Designing a nanobody against a regulator of cell morphogenesis and NO signaling

This site posed a problem of mixed chemistry. On the gammaproteobacterial regulator of cell morphogenesis and NO signaling, helical leucines and a tyrosine lay among lysines and glutamates, next to a loop rich in acids. A binder had to cover the oily groups without burying charges unpaired. Every structure and effect described here came from computer prediction, not measurement.

The target sequence was: MAYRDQPLGELALSIPRASALFRKYDMDYCCGGKQTLARAAARKELDVEVIEAELAKLAEQPIEKDWRSAPAGRNH

The starting nanobody was: QVQLQESGGGLEQAGDSLRLSCAASGLTDNTIGMGWFRQAPGKEREFVAYILWLAGSTYYTNSVKGRFTISRDNAKNTVYLQMNSLKPEDTAVYYCARILRILRGPSRLSADYWGQGTQVTVSS

The two are predicted to dock like this:
Amino acid sequence: MAYRDQPLGELALSIPRASALFRKYDMDYCCGGKQTLARAAARKELDVEVIEAELAKLAEQPIEKDWRSAPAGRNH
Amino acid sequence: QVQLQESGGGLEQAGDSLRLSCAASGLTDNTIGMGWFRQAPGKEREFVAYILWLAGSTYYTNSVKGRFTISRDNAKNTVYLQMNSLKPEDTAVYYCARILRILRGPSRLSADYWGQGTQVTVSS
């Protein structure tokens, strides 16, 4: 399934740093992120193909294992 | 305040290489990337390349693909444009700009701060 058809919440769980990318674009995914990427991008008039390419590149990058790679949440 | 300073322009011969630099200060967290644009005499400013901060994605206009490479120094908020196999058609003032958004539609880069430009002249 293409990224544009997936809910933001599911993308944020499956792709490292996807939530950081969505934050840079001010895409709101409250209530579990049920809105698809395509709809969220359309609401902001963003080019969804650019966002999909960014997500693909993030999905291929290893997460650096240091103190700063931990999630912002403190629920350990 | 955002400030951008280009450097590295000059006079080159066709086939030569040149590297432009853009030093940025004052970038904010809403910055998604940086780009290069150029304006030849009597023509409109045109997009050349951009690099996005988070994933490192790059995009190029067709006339420079395979010849130009945009890159960034992660430690210094500096973006480079390596220009190889220069052609007389590359003669222009080159500007760097801060990219806030990539919007739908033709050539809709949302850029709000621009450098003063650096002249590149390529003789045949």

Residues are numbered sequentially along each chain, not by an antibody scheme. At the outset, the binder's CDR1 met target Lys24 and Tyr25, CDR2 lay against the helical surface around target Leu21, Glu54 and Leu58, and CDR3 ran along the target loop from Glu45 to Asp47. All mutations were in the binder, and each mutant was built on and compared with the best design so far, called the template.

The first mutant was Gly56Asp/Ile102Trp. In CDR2, Gly56 had hydrogen-bonded through its backbone to target Lys57, while Ile102 in CDR3 had packed against target Val50 and paired backbones with Asp47. The modelled interaction became far weaker. No reliable binding pose emerged, so new contacts could not be read. Tryptophan may have crowded the backbone pairing, or aspartate may have strained a turn that suited glycine.

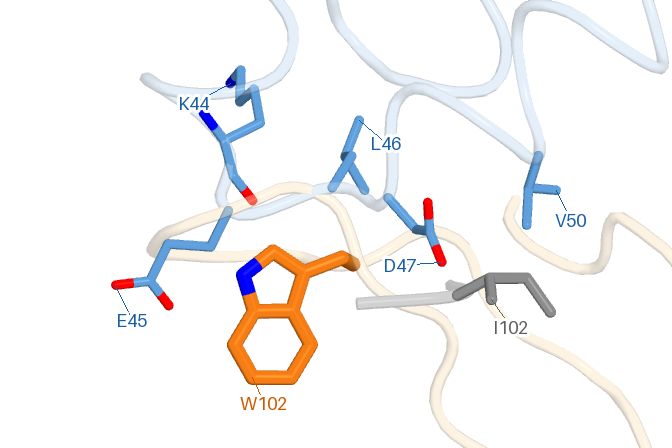
Ile102Trp overlaid on the template's pose near target Leu46, Asp47 and Val50, with the old side chain gray, the new one orange and target residues blue. The close-ups each come from a single predicted structure, whose polar contacts are dashed; the text follows the consensus of the predictions, so the two can differ.

Ala55Leu/Leu103Gly/Arg104Pro also changed both CDR2 and CDR3. Ala55 had nestled against target Glu54, Lys57 and Leu58, with a backbone hydrogen bond to Gln61. Leu103 had only grazed the target loop, whereas Arg104 had rested on Glu45 and Leu46 and bonded backbone to backbone with Glu45. The result was a large predicted loss, with no trustworthy pose. Proline lacks a backbone NH and might have disrupted that pairing, though the bulkier residue 55 or a floppier residue 103 could also have been responsible.

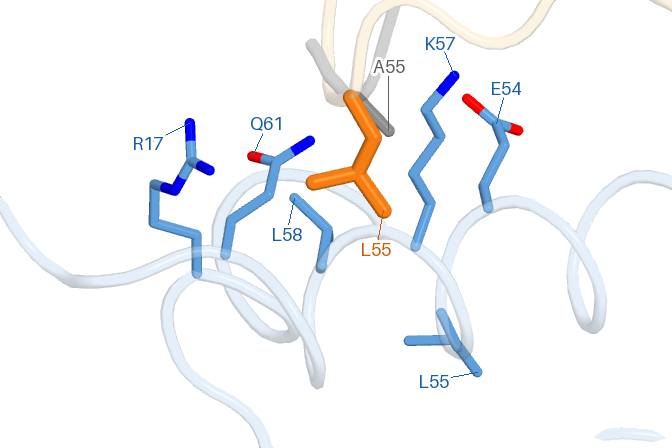
Ala55Leu overlaid on the template's pose, with target Glu54, Lys57, Leu58 and Gln61.

In Asp29Glu/Leu54Lys, the CDR1 aspartate had made a backbone hydrogen bond to target Lys24, and the CDR2 leucine had sat on target Ala20, Leu21 and Leu58. This mutant ranked far lower and could not be placed with confidence. Putting a charged amine on a hydrophobic patch is costly, which offered one plausible explanation, although the longer acid was not tested alone.

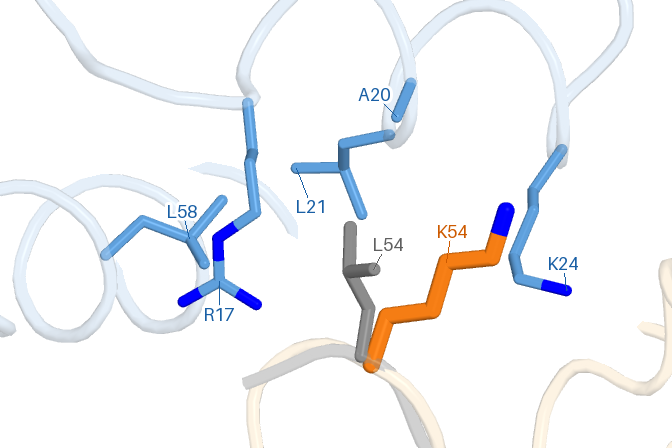
Leu54Lys overlaid on the template's pose, with target Ala20, Leu21, Lys24 and Leu58.

Asp29Glu/Leu52His/Ser57His combined the same CDR1 mutation with two in CDR2. Leu52 had leaned on target Glu54, and Ser57 had brushed Ala53, Glu54 and Lys57. Predicted affinity fell sharply, and the pose was uncertain. Two rigid imidazole rings may have been hard to accommodate against the helix, but Asp29Glu remained a suspect too.

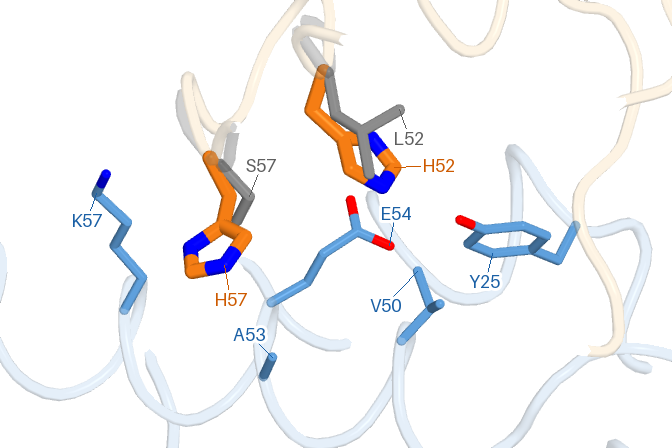
Leu52His and Ser57His overlaid on the template's pose, with target Val50, Ala53, Glu54 and Lys57.

Next came Ile32Thr/Trp53Leu. Ile32 in CDR1 had packed against target Tyr25, while Trp53 in CDR2 had no consistent contact with the target. The pair brought a predicted gain and became the template. Thr32, branched like isoleucine, still lay against Tyr25, and Leu53 made no steady contact either. The contacts at these positions did not explain the gain, and neither mutation could be credited alone.

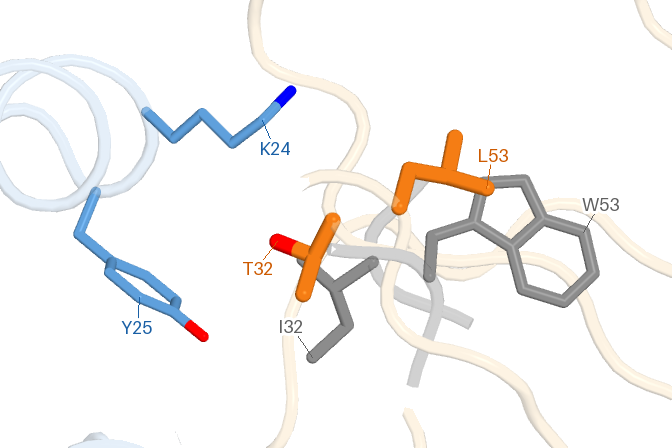
Ile32Thr and Trp53Leu, with target Lys24 and Tyr25.

Thr31Asp/Ala55Leu replaced a CDR1 threonine whose backbone had bonded to target Lys24, along with the alanine tucked against target Glu54, Lys57 and Leu58. The combination was predicted to be very harmful, leaving no dependable pose. Leucine at 55 had now appeared in two poor mutants, suggesting limited room there, though the aspartate might equally have unsettled CDR1.

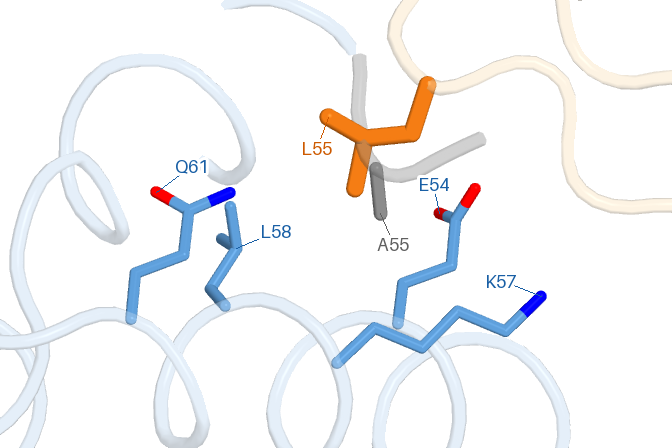
Ala55Leu, with target Glu54, Lys57, Leu58 and Gln61.

Asp29Glu/Thr32Asn stayed within CDR1, where Asp29 had held target Lys24 through its backbone and Thr32 had touched Tyr25. It ranked far below the template. Yet Glu29 kept the hydrogen bond, and Asn32 lay against both Lys24 and Tyr25, so lost contacts at these positions did not account for the drop. Perhaps the tyrosine ring suited the branched, methyl-bearing threonine and isoleucine better than a polar amide, or the longer acid disturbed the loop.

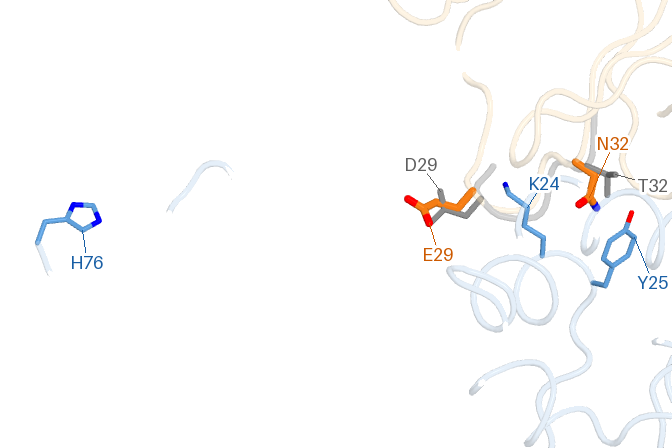
Thr32Asn and Asp29Glu, with target Lys24, Tyr25 and His76.

With Leu54Val/Ile102Lys/Leu103Phe, three aliphatic residues changed together. Leu54 had covered target Ala20, Leu21 and Leu58, Ile102 had met Val50 and the Asp47 backbone, and Leu103 had skimmed the loop from Lys44 to Asp47. A large predicted loss followed, with no convincing pose. Valine may have been too short to reach across its patch, and lysine was probably a poor partner for Val50 despite the acids nearby.

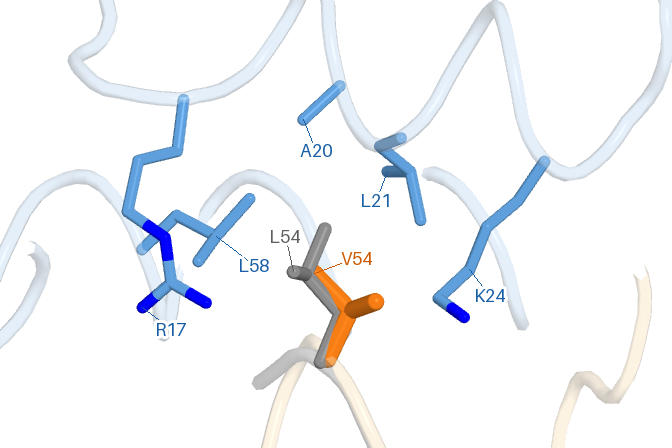
Leu54Val overlaid on the template's pose, with target Ala20, Leu21 and Leu58.

Asp29Asn/Tyr50Ser/Ser57Gly removed the charge from the residue whose backbone bonded to target Lys24. It also trimmed two CDR2 residues that had made only glancing contact, Tyr50 with target Val50 and Ser57 with the helix around Glu54. The modelled interaction weakened greatly and the pose became unreliable. Aspartate may have helped through both its charge and its short reach near Lys24, or the two smaller residues may have left CDR2 less well supported.

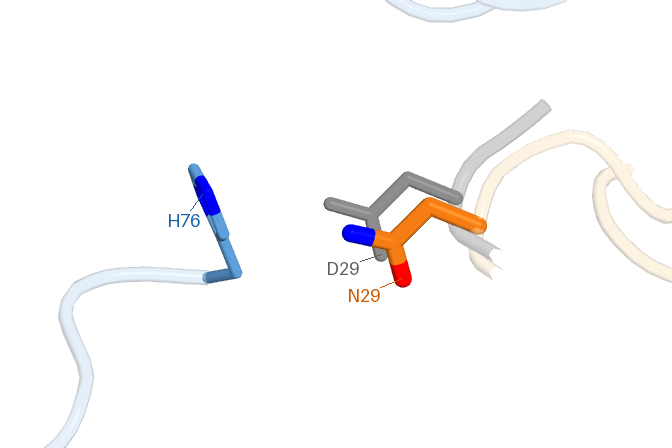
Asp29Asn, with target His76.

Ala55Arg/Arg104Glu/Arg108Leu rearranged the binder's charges. Ala55 had fitted against target Glu54, Lys57 and Leu58, and Arg104 had lain on Ala42, Glu45 and Leu46 while pairing backbones with Glu45. Arg108, salt-bridged to Glu45 in the starting design, had no steady contact in this template. Predicted affinity dropped steeply, and no pose could be trusted. CDR3 had become much more negative beside an acidic loop, and arginine at 55 was probably too large, so either could have contributed.

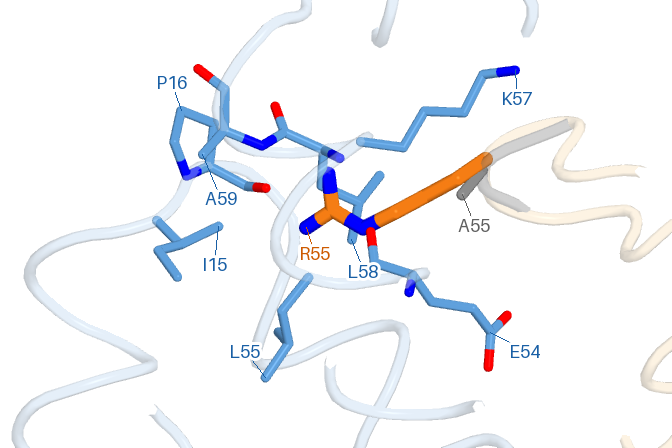
Ala55Arg overlaid on the template's pose, with target Glu54, Lys57 and Leu58.

Leu54Thr/Leu103Thr exchanged the leucine on target Ala20, Leu21 and Leu58 and the leucine at the edge of the target loop. This mutant ranked much lower, without a credible pose. Threonine is shorter and more polar than leucine, and at 54 it probably covered the hydrophobic patch poorly, though an effect at 103 could not be excluded.

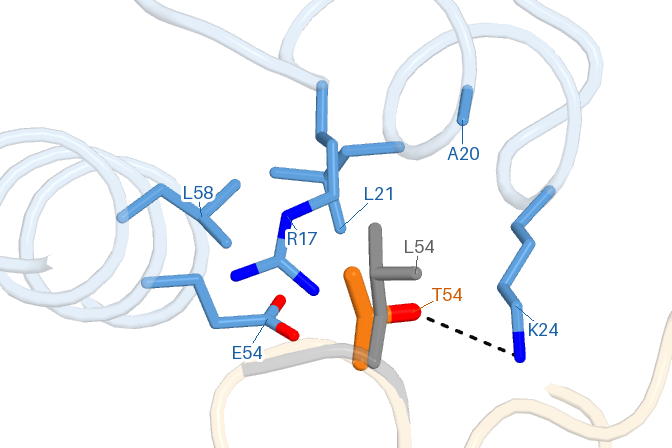
Leu54Thr, with target Ala20, Leu21, Glu54 and Leu58.

In Leu52Tyr/Arg101Asp, the leucine had rested on target Glu54. The CDR3 arginine had stretched across target Tyr25 and Leu46 and hydrogen-bonded to the Lys24 backbone. The predicted loss was large, and the binder found no settled position. Aspartate could neither match arginine's reach nor donate that bond, and it would bring negative charge toward target Asp26. A ring at 52 may have added crowding.

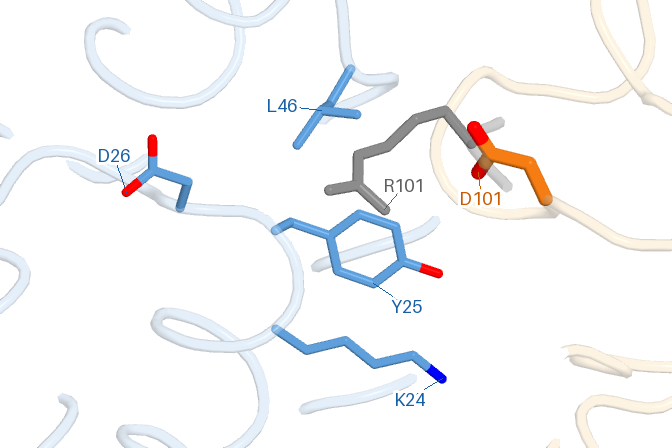
Arg101Asp, with target Lys24, Tyr25, Asp26 and Leu46.

Gly56Asp/Arg104Leu altered the glycine whose backbone had bonded to target Lys57 and the arginine lying along target Glu45 and Leu46. Together they were predicted to be strongly harmful, and the pose was again doubtful. Leucine could in principle preserve the backbone bond and some packing, so the likelier costs were the missing positive charge or a side chain forced into the CDR2 turn.

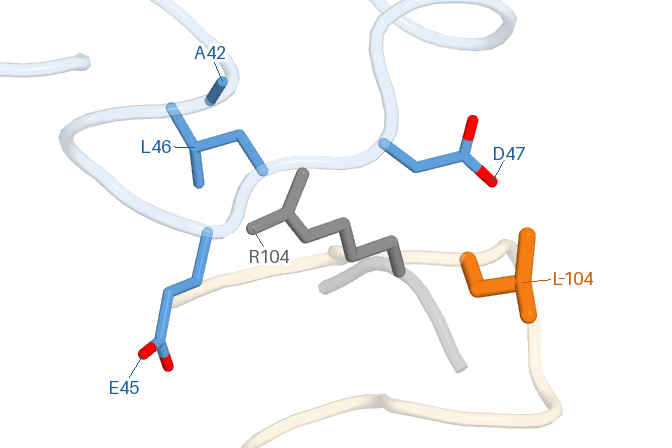
Arg104Leu overlaid on the template's pose, with target Ala42, Glu45, Leu46 and Asp47.

Arg101Gln/Ile102Asp/Arg104Asn rewrote much of CDR3. Arg101 had engaged target Lys24, Tyr25 and Leu46, while Ile102 and Arg104 had paired with the backbones of Asp47 and Glu45 and packed on Val50 and Leu46, respectively. The modelled interaction was much weaker, with no well-defined pose. Removing two positive charges and replacing a hydrophobic residue with an acid probably left a poor match for the target's acidic loop.

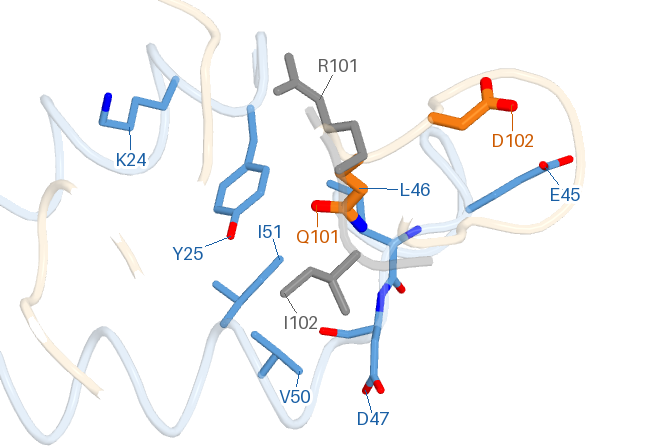
Arg101Gln and Ile102Asp overlaid on the template's pose, with target Tyr25, Leu46, Asp47 and Val50.

Leu103Ile/Arg104Ser swapped the lightly touching leucine for its isomer and shortened the arginine that had lain on target Ala42, Glu45 and Leu46. Predicted affinity fell a long way, and no reliable pose was found. Serine offered neither arginine's length nor its charge, a reading consistent with the other replacements at 104, although branching at 103 might also have affected the loop.

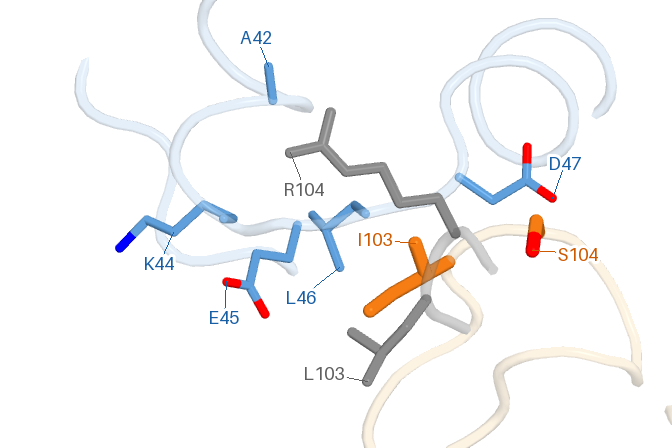
Leu103Ile and Arg104Ser overlaid on the template's pose, with target Glu45, Leu46 and Asp47.

Ala55Gly/Ser57Thr/Gly105Ser involved only small residues. Ala55 had packed on target Glu54, Lys57 and Leu58 and bonded to Gln61, Ser57 had just reached the same helix, and Gly105 in CDR3 had no steady partner. The modelled interaction grew stronger, and this mutant became the template. The backbones of binder Gly55, Gly56 and Thr57 now all hydrogen-bonded to target Glu54. Thr57 also packed against it and bonded through its side chain, Gly55 kept the bond to Gln61, and Ser105 made no steady contact. Losing the methyl at 55 may have let the turn close around the carboxylate, but the three mutations were not separated.

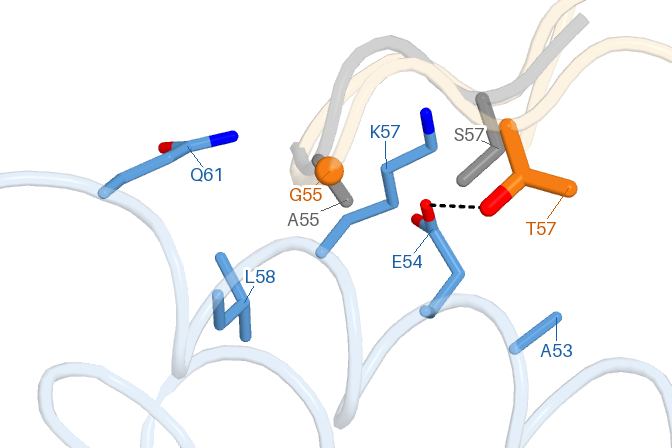
Ala55Gly and Ser57Thr, with target Glu54, Lys57, Leu58 and Gln61.

Thr32Ile/Leu109Val restored the original residue where threonine had touched target Tyr25, and shortened a CDR3 leucine with no lasting target contact. It ranked higher and was carried forward as the template. Ile32 packed on Tyr25 as before, and Val109 had no steady partner, so these contacts gave no clear explanation. Since gains had accompanied both directions of the swap at 32, the partner mutations may have mattered more, perhaps by adjusting loop shape.

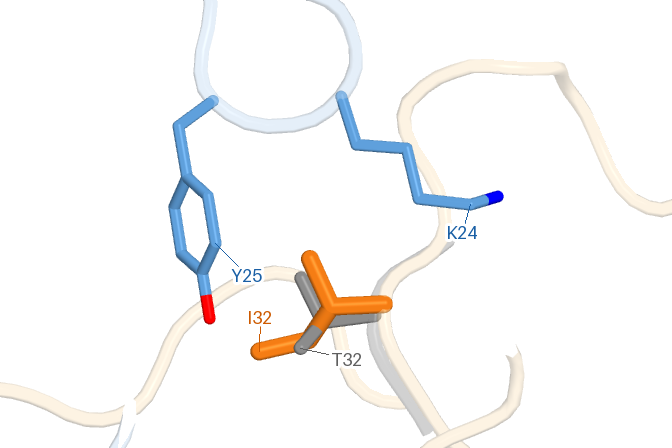
Thr32Ile, with target Lys24 and Tyr25.

In Leu54Phe/Arg101Glu, the leucine had by then been packed among target Arg17, Ala20, Leu21, Lys24 and Leu58. The arginine had lain on target Tyr25 and Leu46, bonded to the Lys24 backbone and formed a salt bridge with Asp26. This pair produced a large predicted loss and no dependable pose. Glutamate would turn attraction to Asp26 into repulsion, and phenylalanine may have been too broad for the space that leucine filled.

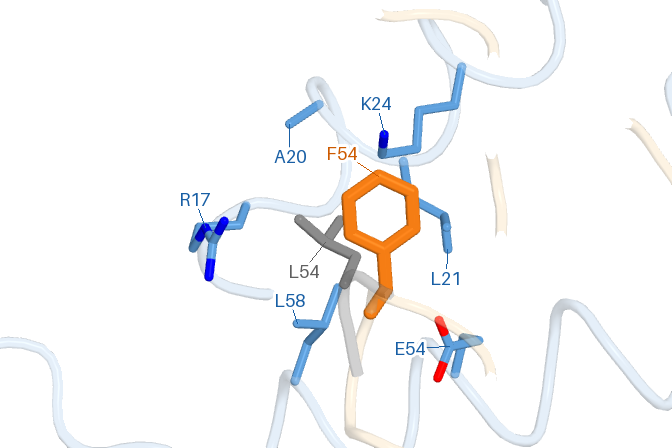
Leu54Phe overlaid on the template's pose, with target Arg17, Ala20, Leu21, Lys24 and Leu58.

The best design overall was the template produced by Thr32Ile/Leu109Val. It differed from the start by Trp53Leu/Ala55Gly/Ser57Thr/Gly105Ser/Leu109Val, ranked far higher and had a confidently predicted interface.

Its sequence was: QVQLQESGGGLEQAGDSLRLSCAASGLTDNTIGMGWFRQAPGKEREFVAYILLLGGTTYYTNSVKGRFTISRDNAKNTVYLQMNSLKPEDTAVYYCARILRILRSPSRVSADYWGQGTQVTVSS

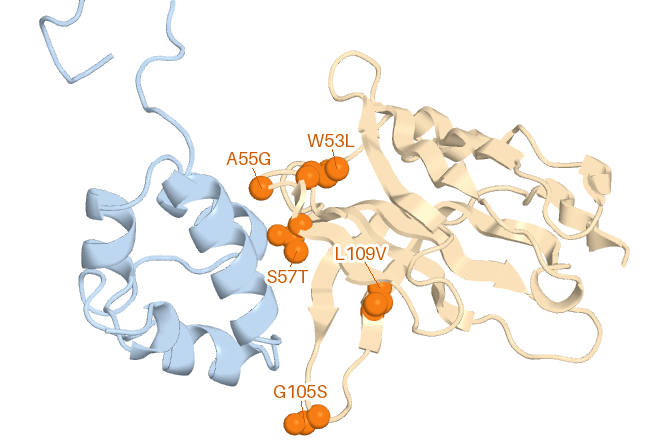
The whole final complex, with the target pale blue, the binder pale orange and the side chains that differ from the start as orange spheres.

The predictions favored a binder that combined a snug hydrophobic contact with backbone hydrogen bonds, though every preference was inferred from mutations made in groups. In CDR2, they favored leucine at 54 on target Ala20, Leu21 and Leu58, followed by Gly55, Gly56 and Thr57 wrapped around target Glu54, with Leu52 alongside. In CDR3, they favored long, positive arginines at 101 and 104, the first reaching over target Tyr25 to Asp26 and the second lying along Glu45. Between them, aliphatic Ile102 and Leu103 covered target Val50 and Leu46, and the backbones of 102 and 104 paired with the target loop. In CDR1, they favored keeping Asp29 and Thr31, whose backbones held target Lys24, and a branched isoleucine or threonine at 32 against Tyr25.

The changes to avoid, as judged by the predicted losses they accompanied, were a shorter, charged or aromatic residue at 54, bulk at 55, aspartate at 56, rings at 52, and replacement of Asp29. In CDR3, the predictions argued against giving up either interface arginine, placing a charge or a large ring at 102, or adding acids opposite the target's own.